# A minibinder for a bacterial pyrophosphokinase

An aspartate on one strand of the target meets two very different binder side chains at once, pairing with a lysine and forming a hydrogen bond with a tryptophan. It belongs to 2-amino-4-hydroxy-6-hydroxymethyldihydropteridine pyrophosphokinase, an enzyme of folate synthesis, here from Nevskiaceae. All the complexes described are models, and every binding outcome is predicted from them rather than measured.

Target sequence: MFTAYIGLGANLGDPPQQLQRALTLLATVCEVQAVSPVYRSAPMGPADQPDYANAVCVLKTARAPEDLMRALLGIEQQMGRVRALHWGPRLIDLDLLHVDGQRCQSALLTLPHPGIAQRNFVLQPLLDLAPNLLIEGVGDLRAALARVGTAGLQRWDDQGARASSPDSITWPT

Starting binder, 65 residues: MTKEELNVLELQGAKFYRRGWPFPEPEKAILRELLENEPEYEAKGFIDLDPRIKEQFEDVLRGRR

Co-folded model of the target and the binder:
């Protein structure tokens, strides 16, 4: 059994709902252990994109890292694109961030994920779920987040903060 | 590369570009091979590379993100 950490990102349609749909699909192929709060952040790629909803989940699976990555890509393909965007981005981005005790440097998969150390929208949700996790090349999550800072990162539904952002995410039963 | 492997590569590369993730050197090497052989793969029906995605991969390889 492997313990894996998945980054979920969406910025099209109803982004929190896209995360919820992806989690439902993930639960059909693995055991979803926990999900972080949903965060809003500005796009780090091309600037003409909408803001992202971001979360991280922890899962357990018998799939080896490359097989897990293929399953994640399959979920992205199953969810598809916004109707009017034939060449546009998928409704969901699923990134394999880290797998306990595993390292990979293949053409199709890099573990730990190369984006973790410098992205607060990855570091904060990881810290929420696993405050003592050590990731090679990242080190202590609290120290990494302090170095990057939390500027521009906020809970997705600040006006409903007392009702919690996770209220829009339904856990598989 | 097989048709399935080329489709996976296209999807991962486009995601990395759109999310602003750094591209590791092994992945850049595979993007190079894809672009160099793209006419052959397209003629075989293995891939239908989105022109915008192709431009993005070229920018990554030239360092012009």
């Amino acid at each position: 059994m492997f313990t894996a950490y998945i980054g979920l990102g969406a910025n099209l349609g109803d982004p929190p709902q896209q995360l919820q749909r992806a989690l439902t699909l993930l639960a059909t192929v693995c055991e979803v252990q926990a999900v972080s709060p949903v965060y809003r952040s500005a796009p780090m790629g091309p600037a003409d994109q909408p803001d992202y909803a971001n979360a991280v989940c922890v899962l357990k699976t018998a799939r080896a890292p490359e097989d897990l990555m293929r399953a994640l890509l399959g979920i992205e393909q199953q969810m598809g694109r916004v109707r009017a965007l034939h060449w546009g981005p998928r409704l969901i981005d699923l990134d394999l961030l880290h797998v306990d005790g595993q390292r990979c440097q293949s053409a199709l998969l890099t573990l730990p994920h190369p984006g973790i150390a410098q992205r607060n929208f990855v570091l904060q949700p990881l810290l929420d779920l696993a405050p003592n996790l050590l990731i090679e090349g990242v080190g202590d999550l609290r120290a990494a987040l302090a170095r990057v800072g939390t500027a521009g990162l906020q809970r997705w539904d600040d006006q409903g903060a007392r009702a919690s952002s996770p209220d829009s995410i339904t856990w598989p039963t | 590369m097989t048709k399935e492997e080329l489709n996976v590569l296209e999807l991962q590369g486009a995601k990395f570009y759109r999310r602003g993730w750094p591209f590791p050197e092994p992945e850049k090497a595979i993007l190079r091979e894809l672009l160099e052989n793209e006419p052959e793969y397209e003629a075989k029906g293995f891939i239908d590379l989105d022109p915008r995605i192709k431009e993005q991969f070229e920018d990554v390889l030239r360092g012009r993100r």

That aspartate is the target's Asp95, and its partners are the binder's Lys15 and Trp21. The binder presents its first helix and the following loop to this site, with further contacts from its second helix and a later loop. Each step makes one change to the best design so far and is compared with that design.

Step 1. Phe16Leu, in the binder's first helix, is predicted to be severely damaging. The phenylalanine rests against the target's His113 and Pro114, whereas the leucine variant has no reliable modeled placement. Leucine is also hydrophobic, so this target loop may call for the reach and flat face of an aromatic ring.

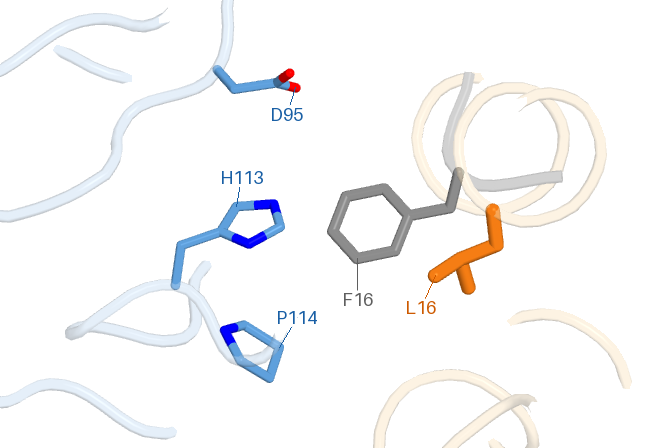
Phe16Leu is shown with the old side chain in gray, the new one in orange, and target residues Asp95, His113 and Pro114 in blue. Here and below, any dashes link polar atoms that lie close in one sampled model; a bond that most other predictions lack is treated as absent in the text.

Step 2. With Glu38Lys, in the second helix, predicted binding is weaker. Neither side chain has a lasting contact with the target, although the binder's Lys15 loses its packing against target Asp95. The charge reversal might act at a distance, but the local contacts offer no explanation.

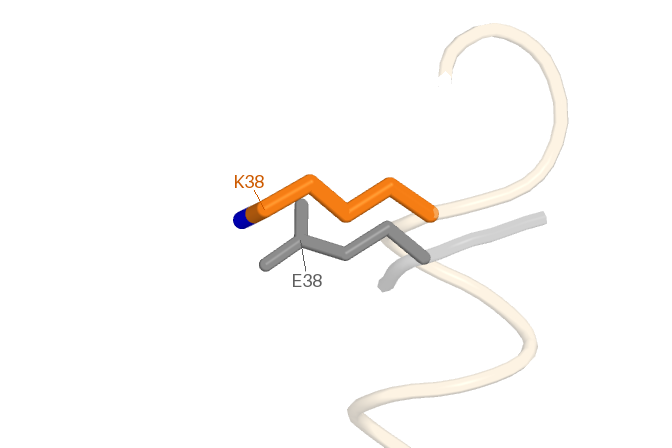
Glu38Lys is shown with no target residue near enough to draw.

Step 3. The Pro22Lys variant, changed in the loop after the first helix, is expected to be a weaker binder. Proline lies against target Pro114 and Gly115, while lysine only grazes target Gln118. Some contacts appear elsewhere, but the hydrogen bonds from binder Arg18 to target Gln49 and from binder Trp21 to target Asp95 are lost. Proline probably supplies both a compact contact surface and a restraint on the loop.

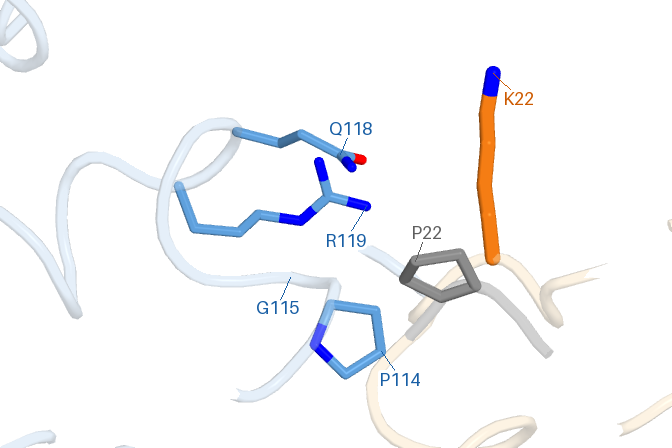
Pro22Lys appears beside target Pro114, Gly115, Gln118 and Arg119.

Step 4. Asp50Ile, in a later binder loop, makes predicted binding much weaker. The aspartate leans on the target's Trp87, and with isoleucine the model cannot settle on a complex. An aromatic neighbor does not guarantee a gain from a hydrophobic side chain; the small, polar aspartate may suit the shape of this loop better.

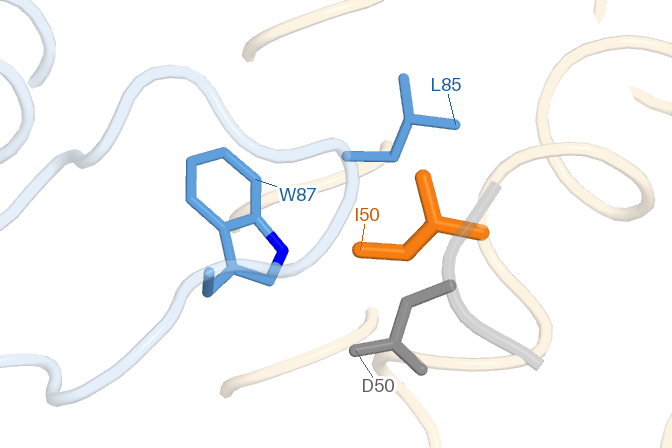
Asp50Ile is drawn with target Leu85 and Trp87.

Step 5. Arg18Pro, near the end of the first helix, is predicted to be highly damaging. The arginine forms hydrogen bonds with target Asn11, Gln49 and Tyr52 and a salt bridge with target Asp93. No dependable complex emerges for the variant. Proline cannot supply this polar network, and it may also distort the helix.

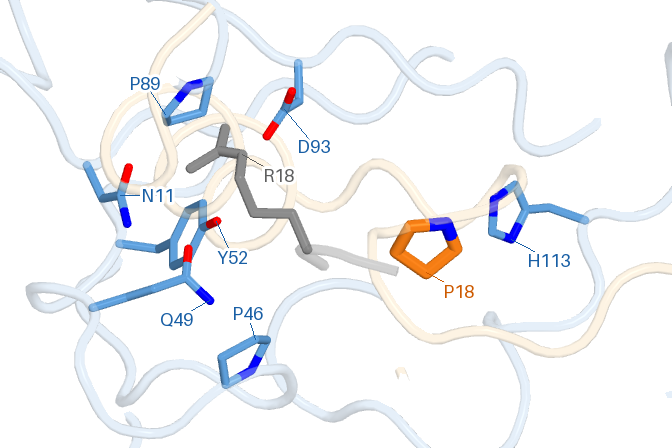
Arg18Pro is laid onto the earlier design's pose, among target residues including Asn11, Gln49, Tyr52 and Asp93.

Step 6. Lys15Gln, a turn earlier in the same helix, is expected to give a far weaker binder. Lysine bridges the target's Glu76 and Asp95 and donates a hydrogen bond to the backbone of target Leu94. The glutamine variant's placement is uncertain. Since glutamine can form hydrogen bonds but is neutral, the positive charge is probably what this acidic spot needs.

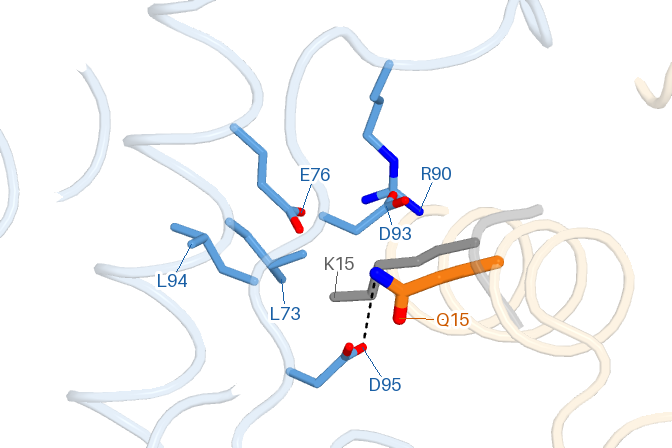
Lys15Gln is shown with target residues including Glu76, Asp93, Leu94 and Asp95.

Step 7. Leu49Gln, in the later loop, is predicted to be tolerated, with binding about unchanged. Leucine has no persistent target contact, while the new glutamine reaches target Trp87 and Gly88 as the binder shifts. The first helix gains some packing, but binder Pro24 leaves target Thr110 and Pro114, and binder Arg18 loses a hydrogen bond. Gains and losses may cancel, and the change is not kept.

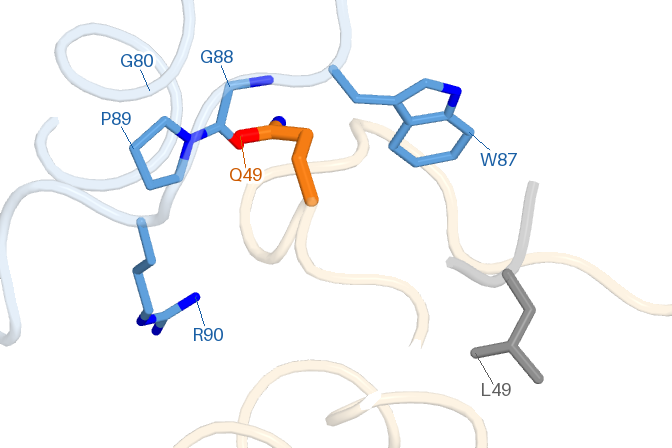
Leu49Gln is shown with the old binder laid onto the new pose, near target Gly80, Trp87, Gly88, Pro89 and Arg90.

Step 8. After Arg19Gln, at the end of the first helix, predicted binding is far weaker. Arginine lies along target Tyr52 and Asp93 and hydrogen-bonds to target Asn54; the variant cannot be placed with confidence. A shorter, uncharged side chain is presumably a poor match for these polar and acidic strand residues.

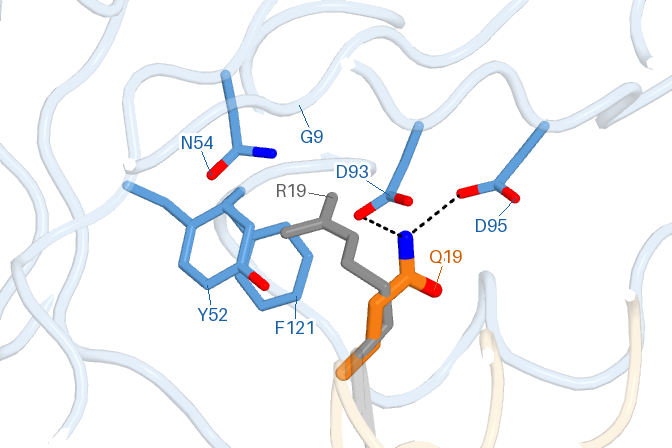
Arg19Gln appears with target residues including Tyr52, Asn54, Asp93 and Asp95.

Step 9. Ile30Gly, in the second helix, is predicted to be highly advantageous. Isoleucine presses on target Ala107, which glycine hardly reaches. New packing appears from binder Glu5, Val8 and Pro26 to target Leu108, Met69 and Ser106, respectively. Glycine usually costs a helix some stability, but here removing bulk may let the surrounding surfaces fit more closely. This variant replaces the start as the best design so far.

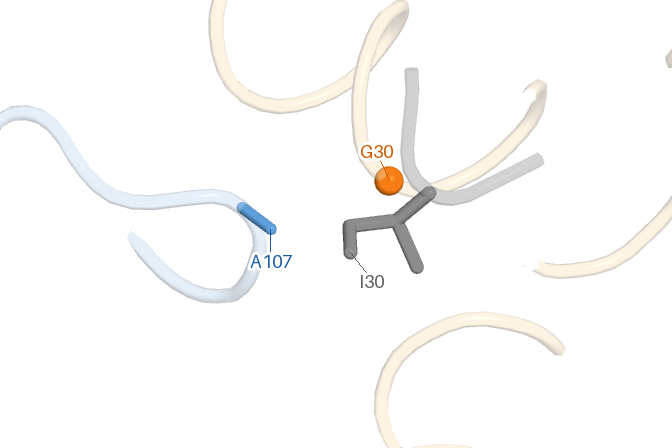
Ile30Gly is drawn next to target Ala107.

Step 10. Pro22Ile, in the loop between the first two helices, is expected to yield a much weaker binder. Proline's fit against target Pro114 and Gly115 gives way to an uncertain complex. Both a charged and a hydrophobic replacement fall short here, which suggests that proline's ring and restricted backbone are what matter.

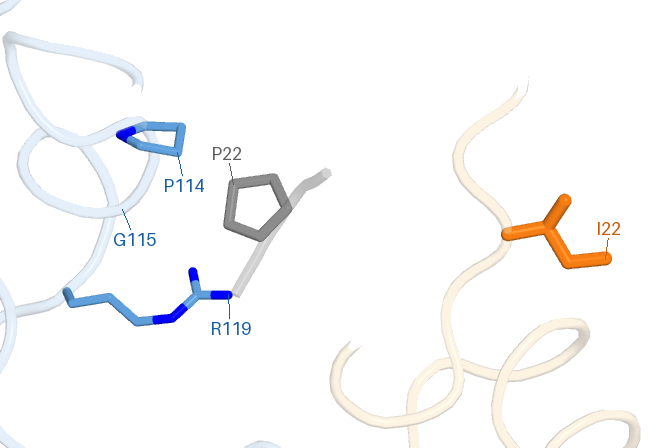
Pro22Ile is laid onto the earlier design's pose beside target Pro114, Gly115 and Arg119.

Step 11. With Val8Trp, in the first helix, predicted binding is much weaker. Valine nestles among the target's Met69, Leu73 and Leu108, and the tryptophan variant finds no convincing position. The indole is probably too large for this hydrophobic patch.

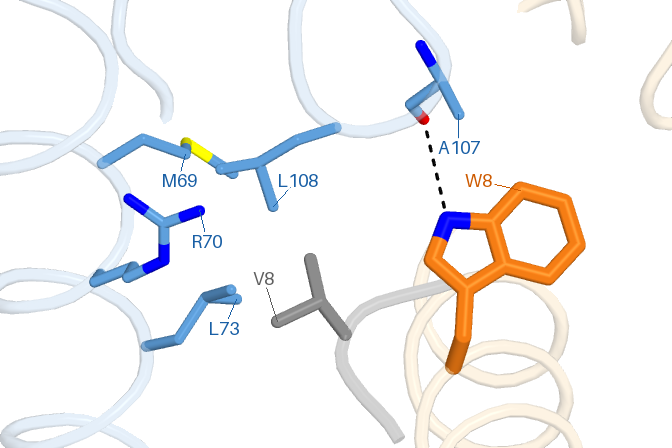
Val8Trp is shown among target Met69, Arg70, Leu73, Ala107 and Leu108.

Step 12. Pro26Ile, early in the second helix, is predicted to be very damaging. Proline sits against target Gln105 and Ser106, while the variant's model is too uncertain to assign contacts. Proline often suits the first turn of a helix, so it may set the local geometry as well as touch the target.

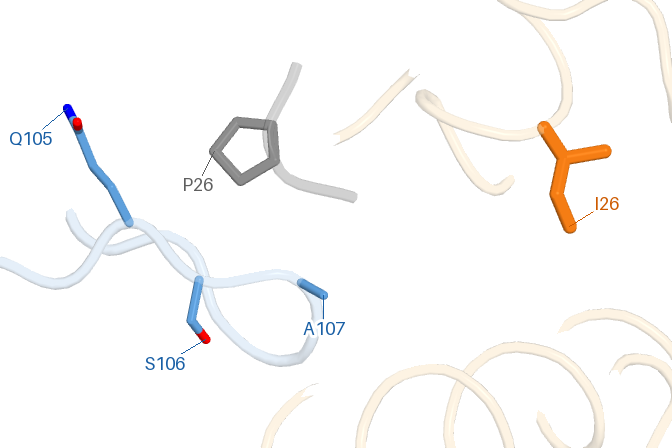
Pro26Ile is laid onto the earlier design's pose near target Gln105, Ser106 and Ala107.

Step 13. The Arg18His variant, changed in the first helix, is expected to be a far weaker binder. Arginine here hydrogen-bonds to target Gln49 and Tyr52 and pairs with target Asp93; histidine yields no trustworthy complex. Histidine is shorter and mostly neutral, but lacks proline's backbone constraint. The two replacements together therefore point to a need for arginine's reach, charge and hydrogen-bond donors.

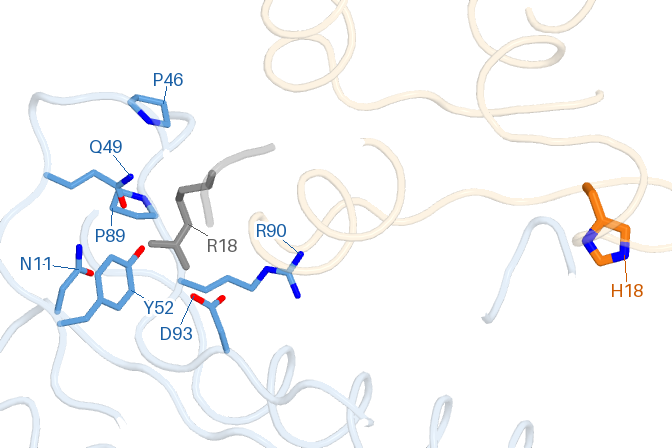
Arg18His is laid onto the earlier design's pose, with target residues including Asn11, Gln49, Tyr52 and Asp93.

Step 14. With Glu27Met, in the second helix, predicted binding is stronger. Both side chains only brush target Ser106 and Ala107. The gains lie in the binder's first helix, where Leu9 now meets target Leu108 and Gln12 hydrogen-bonds to that residue's backbone. Removing a charge at the rim may ease the fit, though the contacts at position 27 do not establish this. The change joins Gly30 in the best design so far.

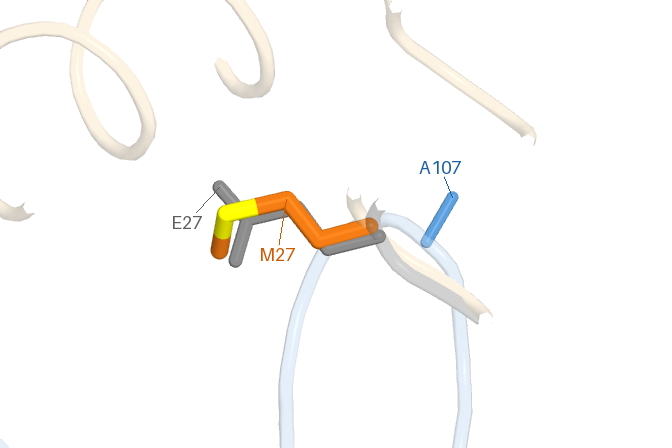
Glu27Met appears beside target Ala107.

Step 15. Trp21Pro, in the loop after the first helix, is predicted to be damaging. Tryptophan hydrogen-bonds to target Asp95 and fits against target His113, Gly115, Arg119, Phe121 and Val122. Proline offers only a backbone hydrogen bond to target Arg119. The binder's Arg19 also switches its salt bridge from target Asp93 to Asp95 and comes near the like charge of Arg119. Losing the indole's broad surface and polar NH probably accounts for the decline.

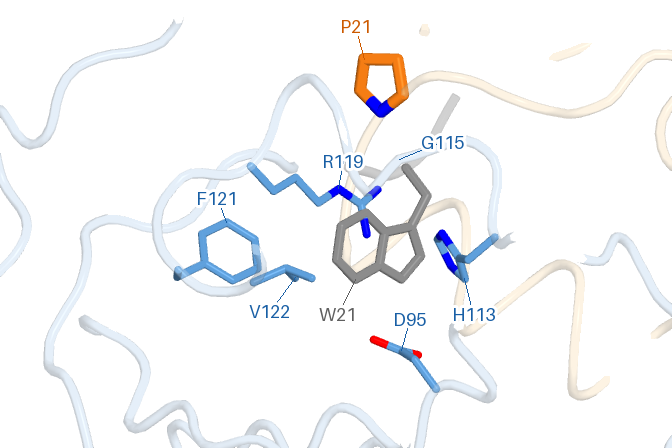
Trp21Pro is drawn with target Asp95, His113, Gly115, Arg119, Phe121 and Val122.

Step 16. Phe16Lys, in the first helix, is expected to give a weaker binder. Lysine scarcely engages target His113 and Pro114, where the phenyl ring rests. Binder Leu11 gains packing, but binder Gln12 loses its contacts with target Leu73 and Leu108. As with leucine, the missing aromatic face is a likely cause, although the contacts do not show why this loss is milder, and the parent designs differ.

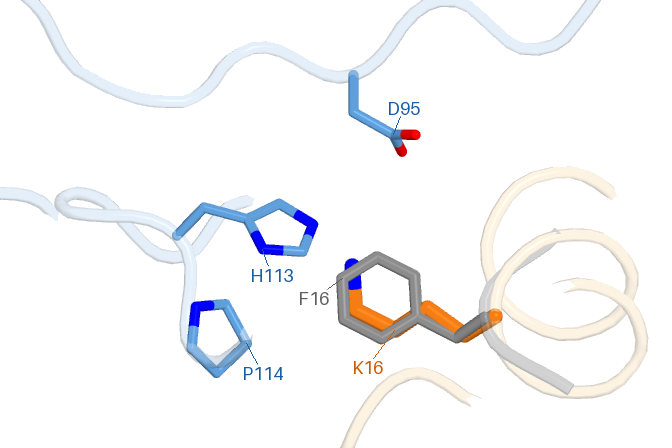
Phe16Lys is shown near target Asp95, His113 and Pro114.

Step 17. Val8Ile, also in the first helix, leaves predicted binding about the same. Isoleucine keeps valine's contacts with target Met69, Leu73 and Leu108, while binder Gln12 comes away from Leu73. The patch seems to have room for an extra carbon without rewarding it, and valine stays.

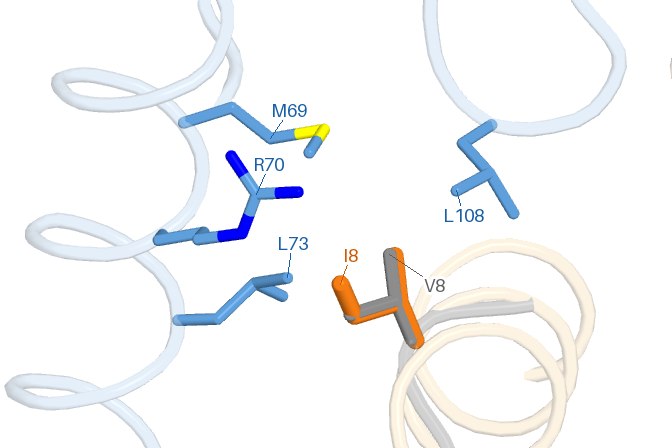
Val8Ile appears among target Met69, Arg70, Leu73 and Leu108.

Step 18. Arg65Leu, at the binder's C-terminus, is predicted to be tolerated, with no clear gain or loss. Neither residue holds a contact with the target, which fits the neutral result, although binder Gln12 picks up packing against target Met69. The change is not carried forward.

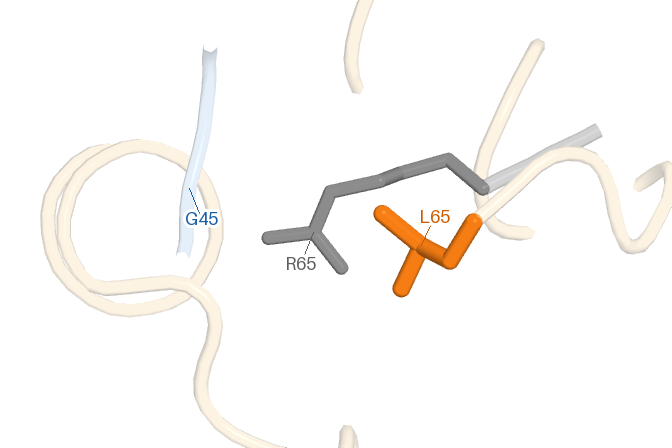
Arg65Leu is drawn with target Gly45.

The best design overall carries Ile30Gly and Glu27Met. Its interface is modeled with confidence, and it is expected to be a much stronger binder than the start.

Final sequence: MTKEELNVLELQGAKFYRRGWPFPEPMKAGLRELLENEPEYEAKGFIDLDPRIKEQFEDVLRGRR

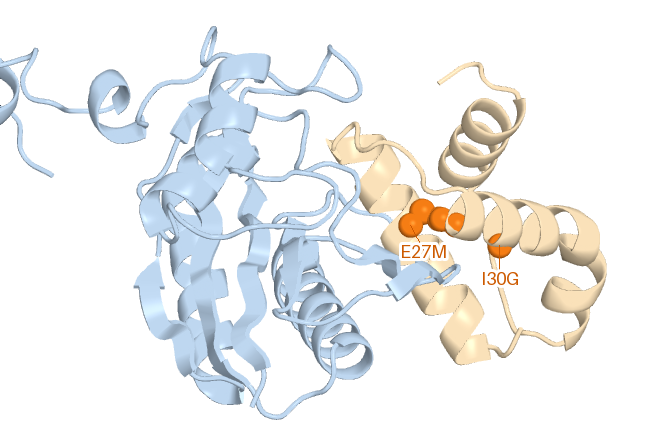
The whole final complex is shown with the target in pale blue, the binder in pale orange, and the changes Glu27Met and Ile30Gly as orange spheres.

The predictions favor a binder that brings three positive side chains from one helix to the target's acidic center. Binder Lys15 pairs with target Glu76 and Asp95, while binder Arg18 and Arg19 pair with target Asp93 and hydrogen-bond to nearby polar groups. Beside them, the binder's aromatic Phe16 and Trp21 cover the target loop around His113, and the tryptophan also bonds to target Asp95.

Around this core, the models favor proline at binder positions 22 and 26, valine or isoleucine at 8, and aspartate over isoleucine at 50. Facing target Ala107, they prefer glycine to isoleucine at binder position 30 and methionine to glutamate at 27. The changes they advise against are neutralizing the central charges, removing the aromatic rings or those prolines, crowding position 8, and reversing the charge at 38.